Scientist: What is the target, and where does the binder sit?

Colleague: It is a DUF2218 domain-containing protein from Corynebacterium. The binder, a nanobody, sits on a largely helical site where basic side chains mingle with hydrophobic ones, bordered by loops carrying glutamates. All structures and outcomes here are computed, with nothing measured.

Scientist: The target sequence is: MTASSTARVKTDRPGRYGKQLASHFSTKLQTSWDAESGRGHLTFAGEAIGEVDMVVGDRVLLLHLECDEDALDRLERVVGVHLVRFGTRDGLEVAWRRRGGDEGTRWTAADLEG

The starting nanobody, numbered sequentially rather than by an antibody scheme, is: DVQLVESGGGLVQPGGSLRLSCAASGRIPRSYDMGWFRQAPGKEREFIGAIDLELGIPYYALSEKGRFTISRDNSKNTLYLQMNSLRPEDTAVYYCAAAFDAAHDIDNIDYWGQGTLVTVSS

Predicted complex (target, then binder):
């Protein structure tokens, strides 16, 4: 069974963070980033299988995660933690919303480990 | 605190194989990567490879050509480096390392082991 989740990450620099996320994971995953269209994609493999689409909007980075149901919590965390850590100085927050409007996980700088 | 302890080093002949282990004590956050570096005499410490603990994905230095394999044992909090077809130039002190996310970046490493010596000599 597949599951999905979305997040709208408010920032004045959505292209910077989308590109940074794709570049960061390029050592581990199949990734793409197209600055002209403002779109990116991550394909997760290994123990958590899924994919994330990124779209640059007006002062927002739009995220759409689709994955195996048992990977949803983990992939929300992986993406959320990375963006929050990249954007600590901008105070980035990632709040996931699952299919049907159910709340997903929420990530802020206070949630970073260590 | 986290402590990393390497083992399995020693003397091996060219063409031989050796498996290094790194046992982690304490809690390593699941967002961390664990990996291996080495430092040959007179050289700078260089990245070999790492594994993303949360995703279970190994990744290797661009120069690595497949003689070394990284794996882990989740039940024992242990990282392995399998080294095959060893050559004299593989002689080095091998270090276990852990870092948030980017273990290939030596400046990003939060925890280092003490190292284990591997000598490849006939």
């Amino acid at each position: 069974m597949t599951a999905s989740s979305t997040a709208r990450v408010k920032t004045d620099r959505p292209g910077r963070y989308g590109k940074q996320l794709a570049s960061h994971f390029s050592t581990k995953l199949q990734t793409s980033w197209d600055a002209e269209s403002g779109r990116g994609h991550l394909t997760f493999a290994g123990e958590a299988i899924g994919e994330v689409d990124m779209v640059v909007g007006d002062r927002v980075l739009l995220l759409h995660l689709e994955c195996d149901e048992d990977a949803l919590d983990r992939l929300e965390r992986v993406v959320g933690v990375h963006l929050v850590r990249f954007g600590t100085r901008d105070g980035l927050e990632v709040a996931w919303r699952r299919r049907g409007g159910d709340e997903g996980t929420r990530w802020t700088a206070a949630d970073l480990e260590g | 605190d986290v402590q990393l302890v390497e083992s399995g080093g020693g003397l091996v002949q060219p063409g031989g194989s050796l498996r290094l282990s790194c046992a982690a004590s304490g809690r390593i956050p699941r967002s961390y990567d664990m990996g291996w570096f080495r430092q040959a005499p007179g050289k700078e410490r260089e990245f070999i490879g790492a594994i993303d603990l949360e995703l279970g994905i190994p990744y290797y230095a661009l120069s690595e050509k497949g003689r070394f394999t990284i794996s882990r044992d989740n039940s024992k909090n242990t990282l392995y480096l399998q080294m095959n077809s060893l050559r004299p130039e593989d002689t080095a002190v091998y270090y276990c390392a852990a870092a948030f996310d980017a273990a290939h970046d030596i400046d990003n490493i939060d925890y280092w082991g003490q190292g284990t010596l591997v000598t490849v000599s006939s």

What do p.Phe100Tyr and p.His104Asn in CDR3 do?

Colleague: Together they are predicted to be helpful, and this variant becomes the baseline. Binder Phe100 lies against target Val81 and Arg85; tyrosine, with its added hydroxyl, keeps the Arg85 contact and also hydrogen-bonds to it. Position 104 has no lasting contact before or after. That points toward the tyrosine, though the pair cannot separate the effects.

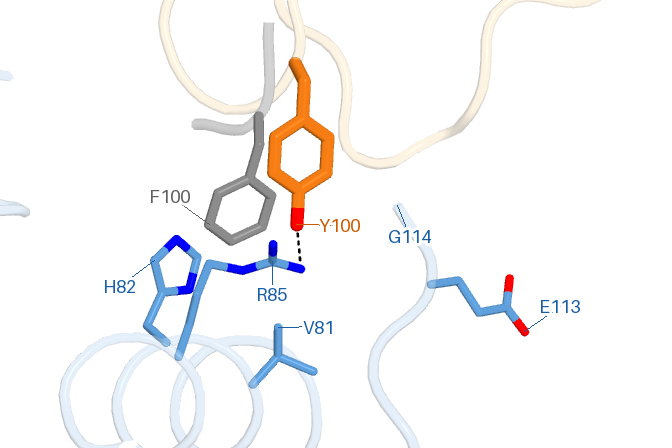
The p.Phe100Tyr change near target Val81, His82 and Arg85, with the old side chain gray, the new one orange and target residues blue. In every panel, a dashed line is a polar contact in that particular model; the text follows the consensus of the predictions, so the two can differ.

Scientist: And p.Asn108Gly, also in CDR3?

Colleague: Predicted binding is improved, so it is carried forward. Neither residue holds the target steadily, suggesting an indirect effect through loop flexibility. Binder Arg27 gains a salt bridge to target Glu113, which Pro29 also meets, while binder Arg72 loses its bridge to target Glu47 and Tyr100 its hydrogen bond to Arg85.

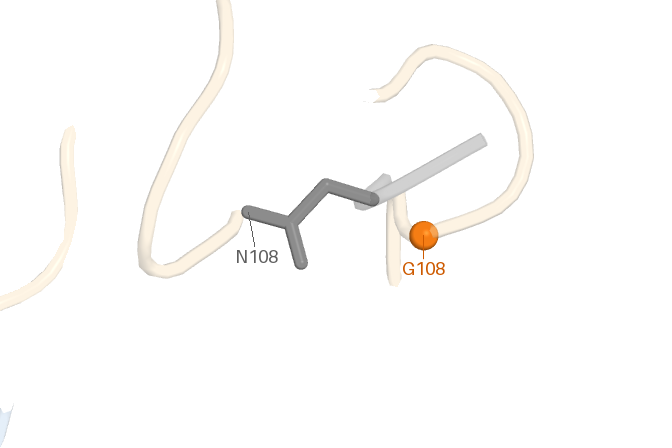
The p.Asn108Gly change, with the old binder laid onto the new pose and no target residue near enough to draw.

Scientist: What about p.Gly56Arg with p.Tyr100His?

Colleague: That variant is far inferior by the score. In the baseline, CDR2 Gly56 just grazes target Glu47, while Tyr100 rests on target Val81, His82 and Arg85 and hydrogen-bonds to the Glu113 backbone. Histidine may be too short to span these partners, but the variant has no reliable placement, and either change could be responsible.

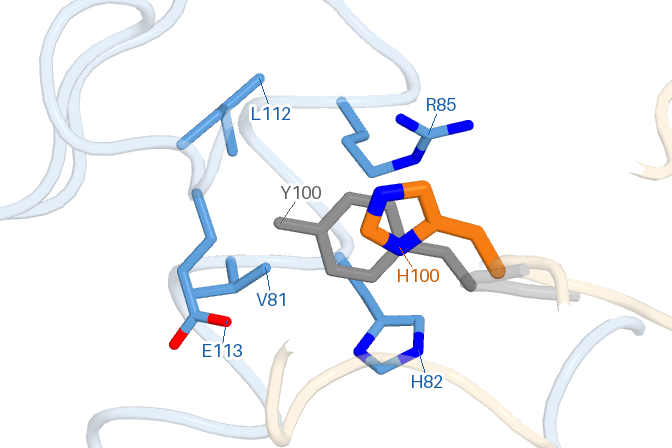
The p.Tyr100His change beside target Val81, His82, Arg85 and Glu113.

Scientist: How do p.Arg27Ser and p.Ser31Lys in CDR1 fare?

Colleague: They are predicted to destabilize the complex greatly, leaving its geometry uncertain. Serine cannot replace Arg27's salt bridge to target Glu113. Binder Ser31 skims target Arg77, Val78, Val81 and His82, where a long, positive lysine might bring both crowding and repulsion.

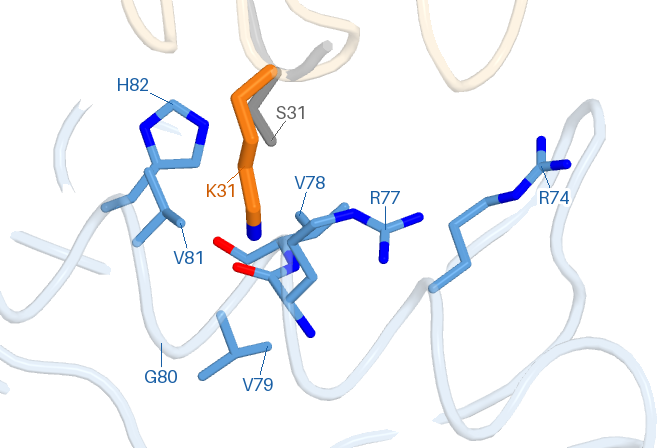
The p.Ser31Lys change, laid onto the earlier pose, near target Arg77, Val78, Val81 and His82.

Scientist: What does p.Gly56Leu do?

Colleague: Predicted binding is sharply reduced, with no dependable pose. Glycine's faint contact with target Glu47 does not explain so large a loss. Glycine allows backbone shapes that other residues resist, so the loop in its present sequence may accommodate a side chain poorly.

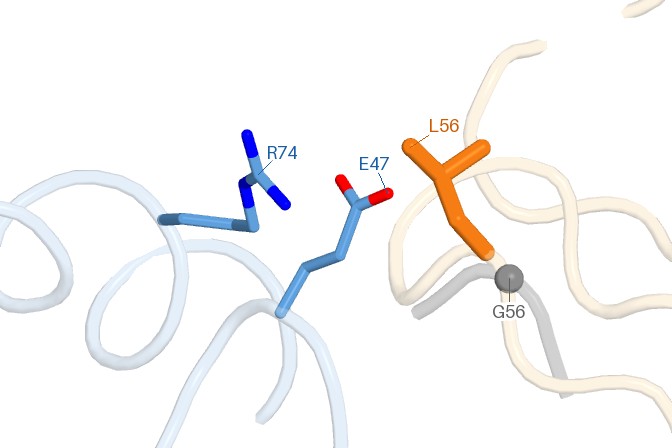
The p.Gly56Leu change with target Glu47 and Arg74.

Scientist: Suppose CDR3 takes p.Tyr100Asp and p.Asp101Asn.

Colleague: The pair is predicted to be very harmful, and the binder cannot be placed with confidence. It removes the ring covering target Val81, His82 and Arg85, and neutralizes the aspartate that hydrogen-bonds to target His24. Moving the negative charge one position along apparently does not compensate, despite the nearby arginine.

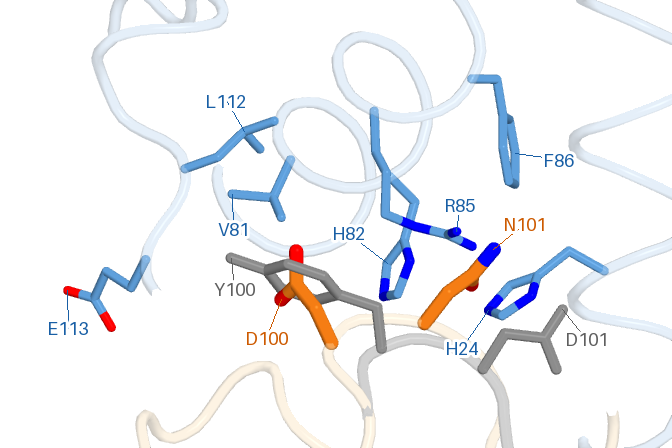
The p.Tyr100Asp and p.Asp101Asn changes, laid onto the earlier pose, with target His24, Val81, His82 and Arg85.

Scientist: And p.Tyr59Ile in CDR2?

Colleague: It is inferior by the score. Tyr59 lies across target Thr27 and Lys28, whereas isoleucine reaches only Lys28, so the broad ring seems to cover this helix better. Binder Tyr100 also rearranges, giving up target Val81 and the Glu113 backbone while gaining His24, Phe86 and a hydrogen bond to His82.

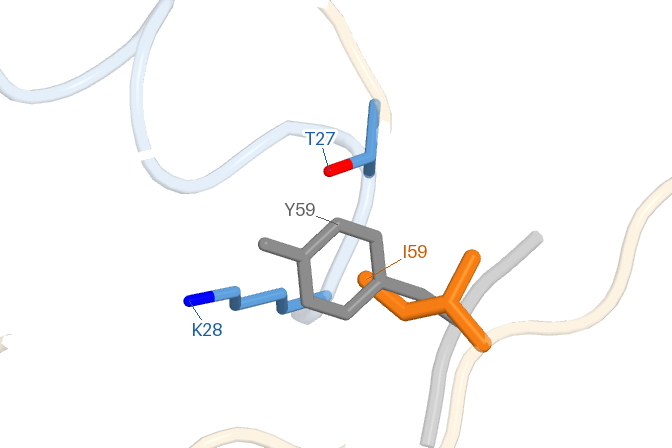
The p.Tyr59Ile change next to target Thr27 and Lys28.

Scientist: What happens with p.Leu55Ala plus p.Gly56Gln?

Colleague: Predicted binding is greatly reduced, and no trustworthy arrangement emerges. Binder Leu55 sits against target Phe44 and shares a backbone hydrogen bond with Glu47. Alanine could keep that bond but offers much less hydrophobic surface. Replacing Gly56 may also disturb the loop.

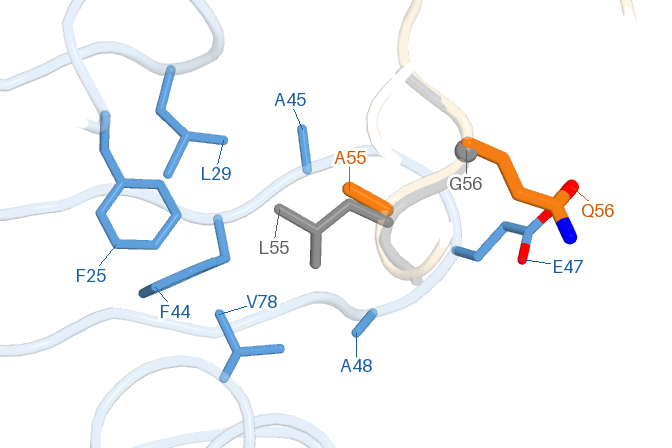
The p.Leu55Ala and p.Gly56Gln changes, laid onto the earlier pose, near target Phe44, Glu47 and Val78.

Scientist: How about p.Tyr100Arg?

Colleague: It is predicted to be harmful. The new arginine hydrogen-bonds to the backbone of target Gly114, but loses tyrosine's packing and brings a positive charge close to target Arg85. Binder Asp101 gains a salt bridge to Arg85, apparently too little to offset those costs.

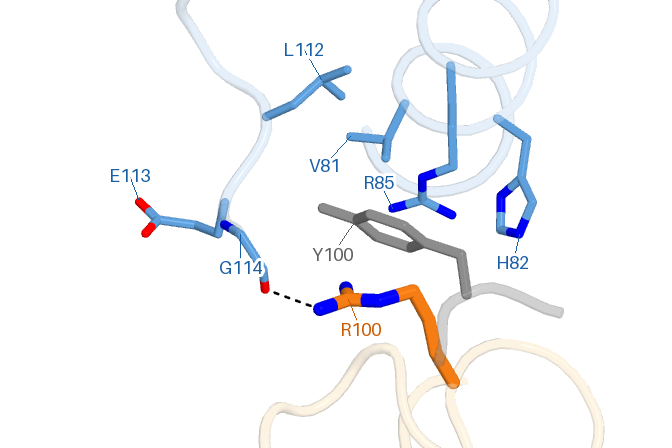
The p.Tyr100Arg change among target Val81, His82, Arg85 and Gly114.

Scientist: What of p.Glu54Trp with p.Tyr100His?

Colleague: By the score this is far inferior, with no settled pose. CDR2 Glu54 forms a salt bridge with target Arg77, touches Arg74 and Val78, and hydrogen-bonds through its backbone to Arg74. Tryptophan replaces a complementary charge with bulk. Both variants containing His100 fare badly, however, so tryptophan cannot be singled out.

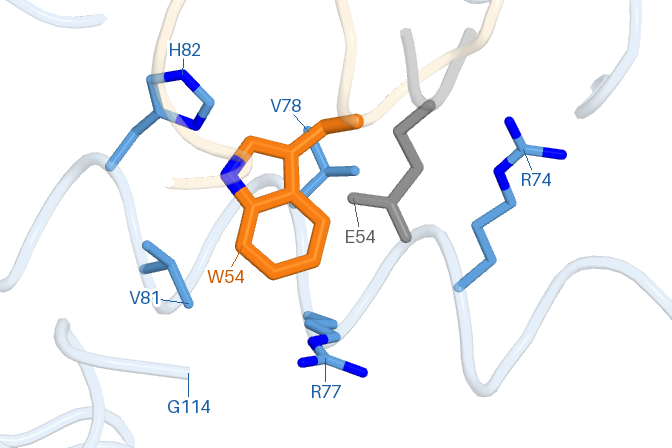
The p.Glu54Trp change facing target Arg74, Arg77 and Val78.

Scientist: And p.Tyr32Leu in CDR1?

Colleague: That is predicted to destabilize the complex. Tyr32 only brushes target Glu113 and Gly114, and leucine makes no sustained contact. The salt bridge from binder Arg27 to Glu113 also disappears, so the ring may help arrange CDR1 against the target's tail.

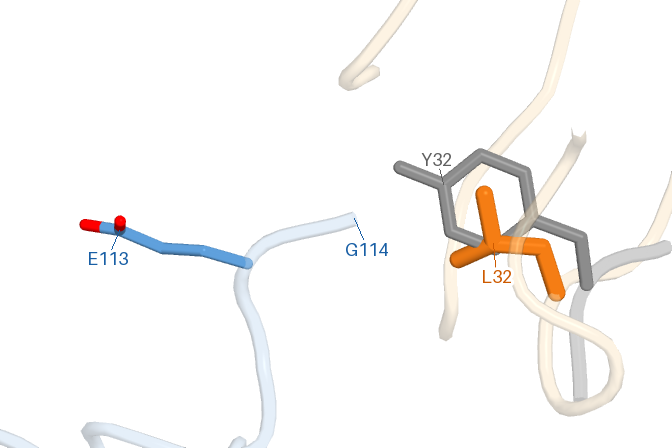
The p.Tyr32Leu change by target Glu113 and Gly114.

Scientist: What do p.Leu55Ile and p.Ile57Ser give?

Colleague: They are predicted to be strongly harmful, and the new contacts cannot be read reliably. Isoleucine branches closer to the backbone than leucine, which could spoil the fit against target Phe44. Serine lacks the hydrocarbon that binder Ile57 lays against target Lys28 and Gly46. Either could matter.

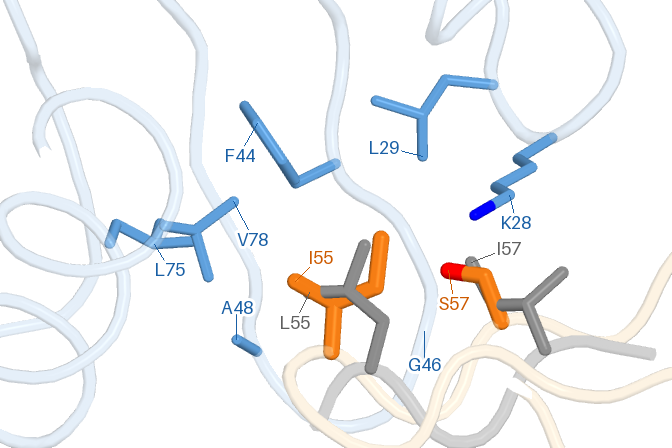
The p.Leu55Ile and p.Ile57Ser changes with target Lys28, Phe44 and Gly46.

Scientist: What about p.Gly56Leu with p.Pro58Ile?

Colleague: This pair is predicted to stabilize the complex and becomes the baseline. Leu56 rests against target Glu47, which glycine hardly reaches, while position 58 has no steady contact either way. Binder Leu55 loses its backbone bond to Glu47 but gains target Val78, and binder Tyr32 hydrogen-bonds to the backbone of target Glu113.

Since p.Gly56Leu alone is predicted to be very harmful, its effect depends on position 58. Removing the rigid proline plausibly lets CDR2 adjust around the leucine, although no variant shows what p.Pro58Ile does alone.

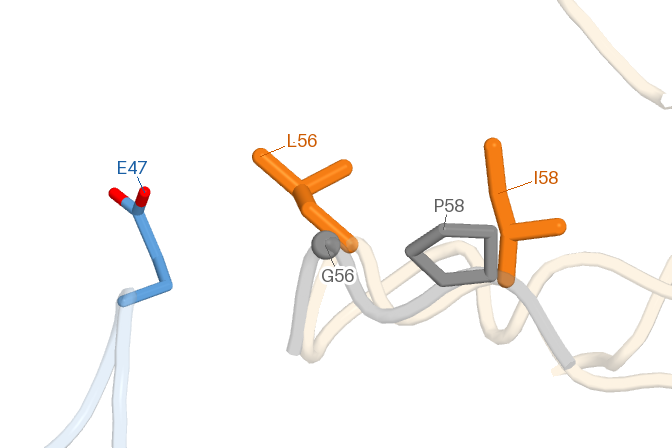
The p.Gly56Leu and p.Pro58Ile changes with target Glu47.

Scientist: How do p.Glu54His and p.Tyr59Ser compare with that baseline?

Colleague: Predicted binding is much reduced, and the binder's position becomes unclear. Histidine lacks the negative charge that pairs with target Arg77, and serine probably cannot cover target Thr27 and Lys28 as tyrosine does. Their shares of the loss are unknown.

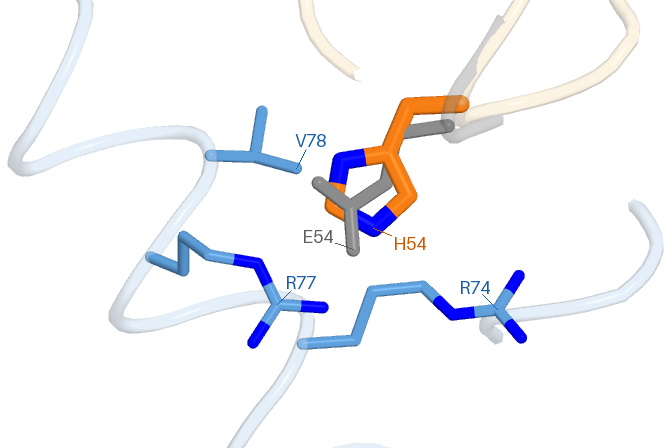
The p.Glu54His change near target Arg74, Arg77 and Val78.

Scientist: And p.Leu56Gly with p.Tyr100Phe?

Colleague: Restoring these starting residues is inferior by the score. Glycine gives up the packing on target Glu47, although binder Leu55 recovers its backbone bond there. Phenylalanine contacts target His82 and Arg85, but loses Val81 and Leu112 and has no hydroxyl for the Glu113 backbone. This fits a preference for tyrosine without isolating it.

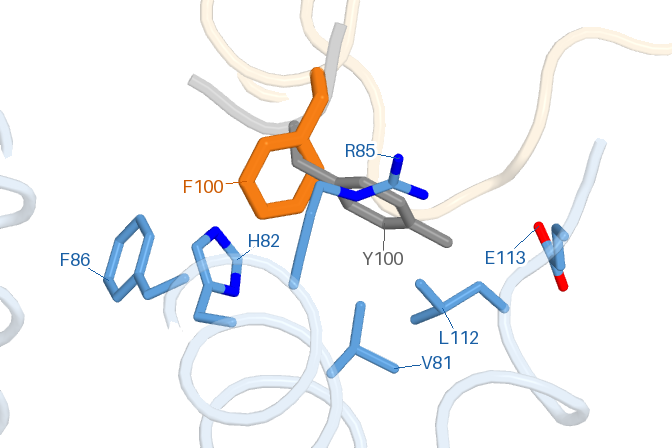
The p.Tyr100Phe change amid target His82, Arg85, Leu112 and Glu113.

Scientist: What follows from p.Arg30His and p.Asp101Ser?

Colleague: They are predicted to destabilize the complex severely, with no convincing pose. CDR1 Arg30 lies against target Arg77 despite their like charges, so histidine might ease repulsion while sacrificing packing. Serine may fall short of target His24, the hydrogen-bond partner of Asp101.

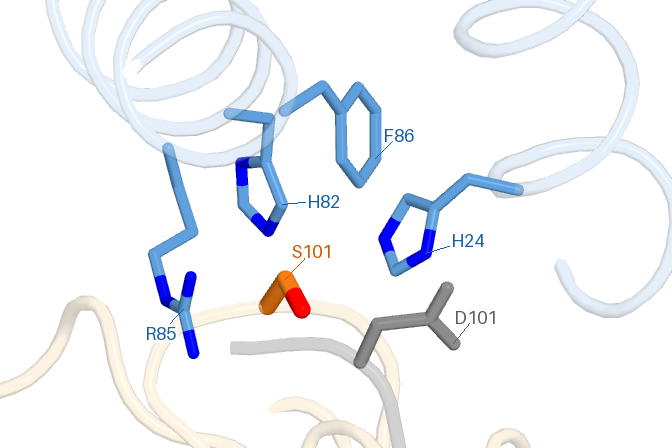
The p.Asp101Ser change, laid onto the earlier pose, with target His24, His82, Arg85 and Phe86.

Scientist: How about p.Leu56Gln with p.Asp110Ala?

Colleague: They are predicted to be harmless, with about the same result, so the baseline stays. Glutamine lies against target Glu47 as leucine does, suggesting that this contact need not be strictly hydrophobic. CDR3 position 110 is marginal, with aspartate grazing target Arg85 and alanine grazing Gly114.

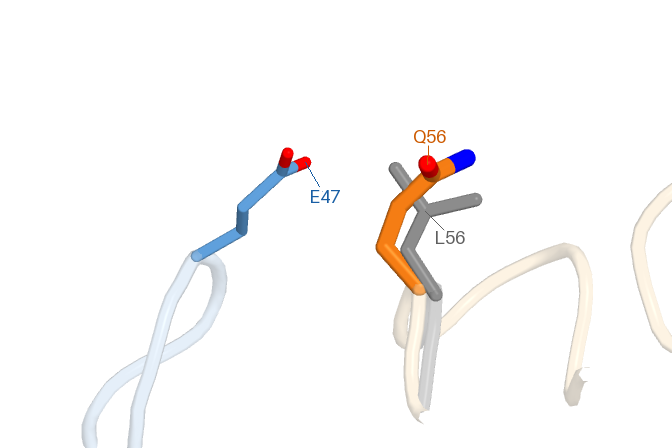
The p.Leu56Gln change beside target Glu47.

Scientist: What does p.Asp33Trp in CDR1 do?

Colleague: It is far inferior by the score and yields no reliable pose. Asp33 forms a salt bridge with target Lys28, which binder Asp52, Ile57 and Tyr59 also surround. Tryptophan removes the charge and probably crowds that cluster.

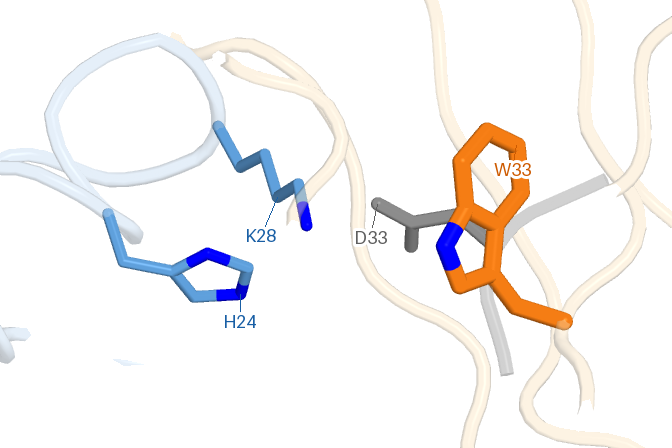
The p.Asp33Trp change near target His24 and Lys28.

Scientist: And p.Asp33Ser with p.Ile57Val?

Colleague: Predicted binding is steeply reduced, with the placement again uncertain. Serine removes the bridge to target Lys28 without adding bulk, which suggests that the charge itself matters. However, valine also shortens a side chain touching that lysine and may contribute.

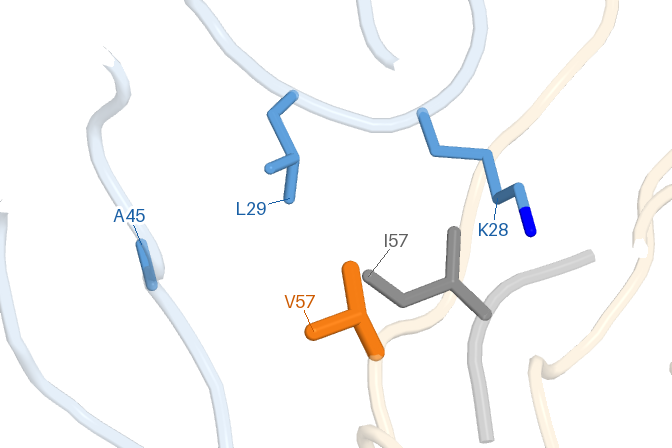
The p.Ile57Val change with target Lys28, Leu29 and Ala45.

Scientist: Which design is best overall?

Colleague: The one carrying p.Gly56Leu, p.Pro58Ile, p.Phe100Tyr, p.His104Asn and p.Asn108Gly. It is far superior to the start by the score, and its interface is confidently predicted.

Its sequence is: DVQLVESGGGLVQPGGSLRLSCAASGRIPRSYDMGWFRQAPGKEREFIGAIDLELLIIYYALSEKGRFTISRDNSKNTLYLQMNSLRPEDTAVYYCAAAYDAANDIDGIDYWGQGTLVTVSS

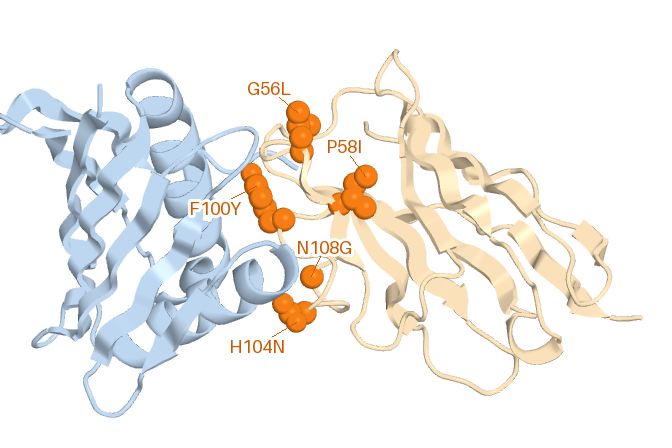
The whole final complex, with the target pale blue, the binder pale orange and side chains that differ from the start as orange spheres.

Scientist: So what does this target want from a binder?

Colleague: The predictions favor acids facing its basic residues: binder Asp33 and Asp52 at target Lys28, and Glu54 at target Arg77. They favor hydrophobic packing alongside, with binder Ile57 and aromatic Tyr59 against that lysine, and Leu55 against target Phe44 and Val78. In CDR3, Tyr100 links the target's helix around Arg85 to its tail, and Asp101 hydrogen-bonds to target His24. Support for positions 54, 55, 57 and 101 comes from contacts and paired changes, and for 52 from contacts alone.

They also favor glycine at binder position 108, and accept leucine or glutamine at 56 when isoleucine occupies 58. They argue against a large residue at 56 while Pro58 remains, against charged residues at 100, against swapping the rings at 32 and 59 for aliphatic side chains, and against removing the acids that meet target Lys28 and Arg77.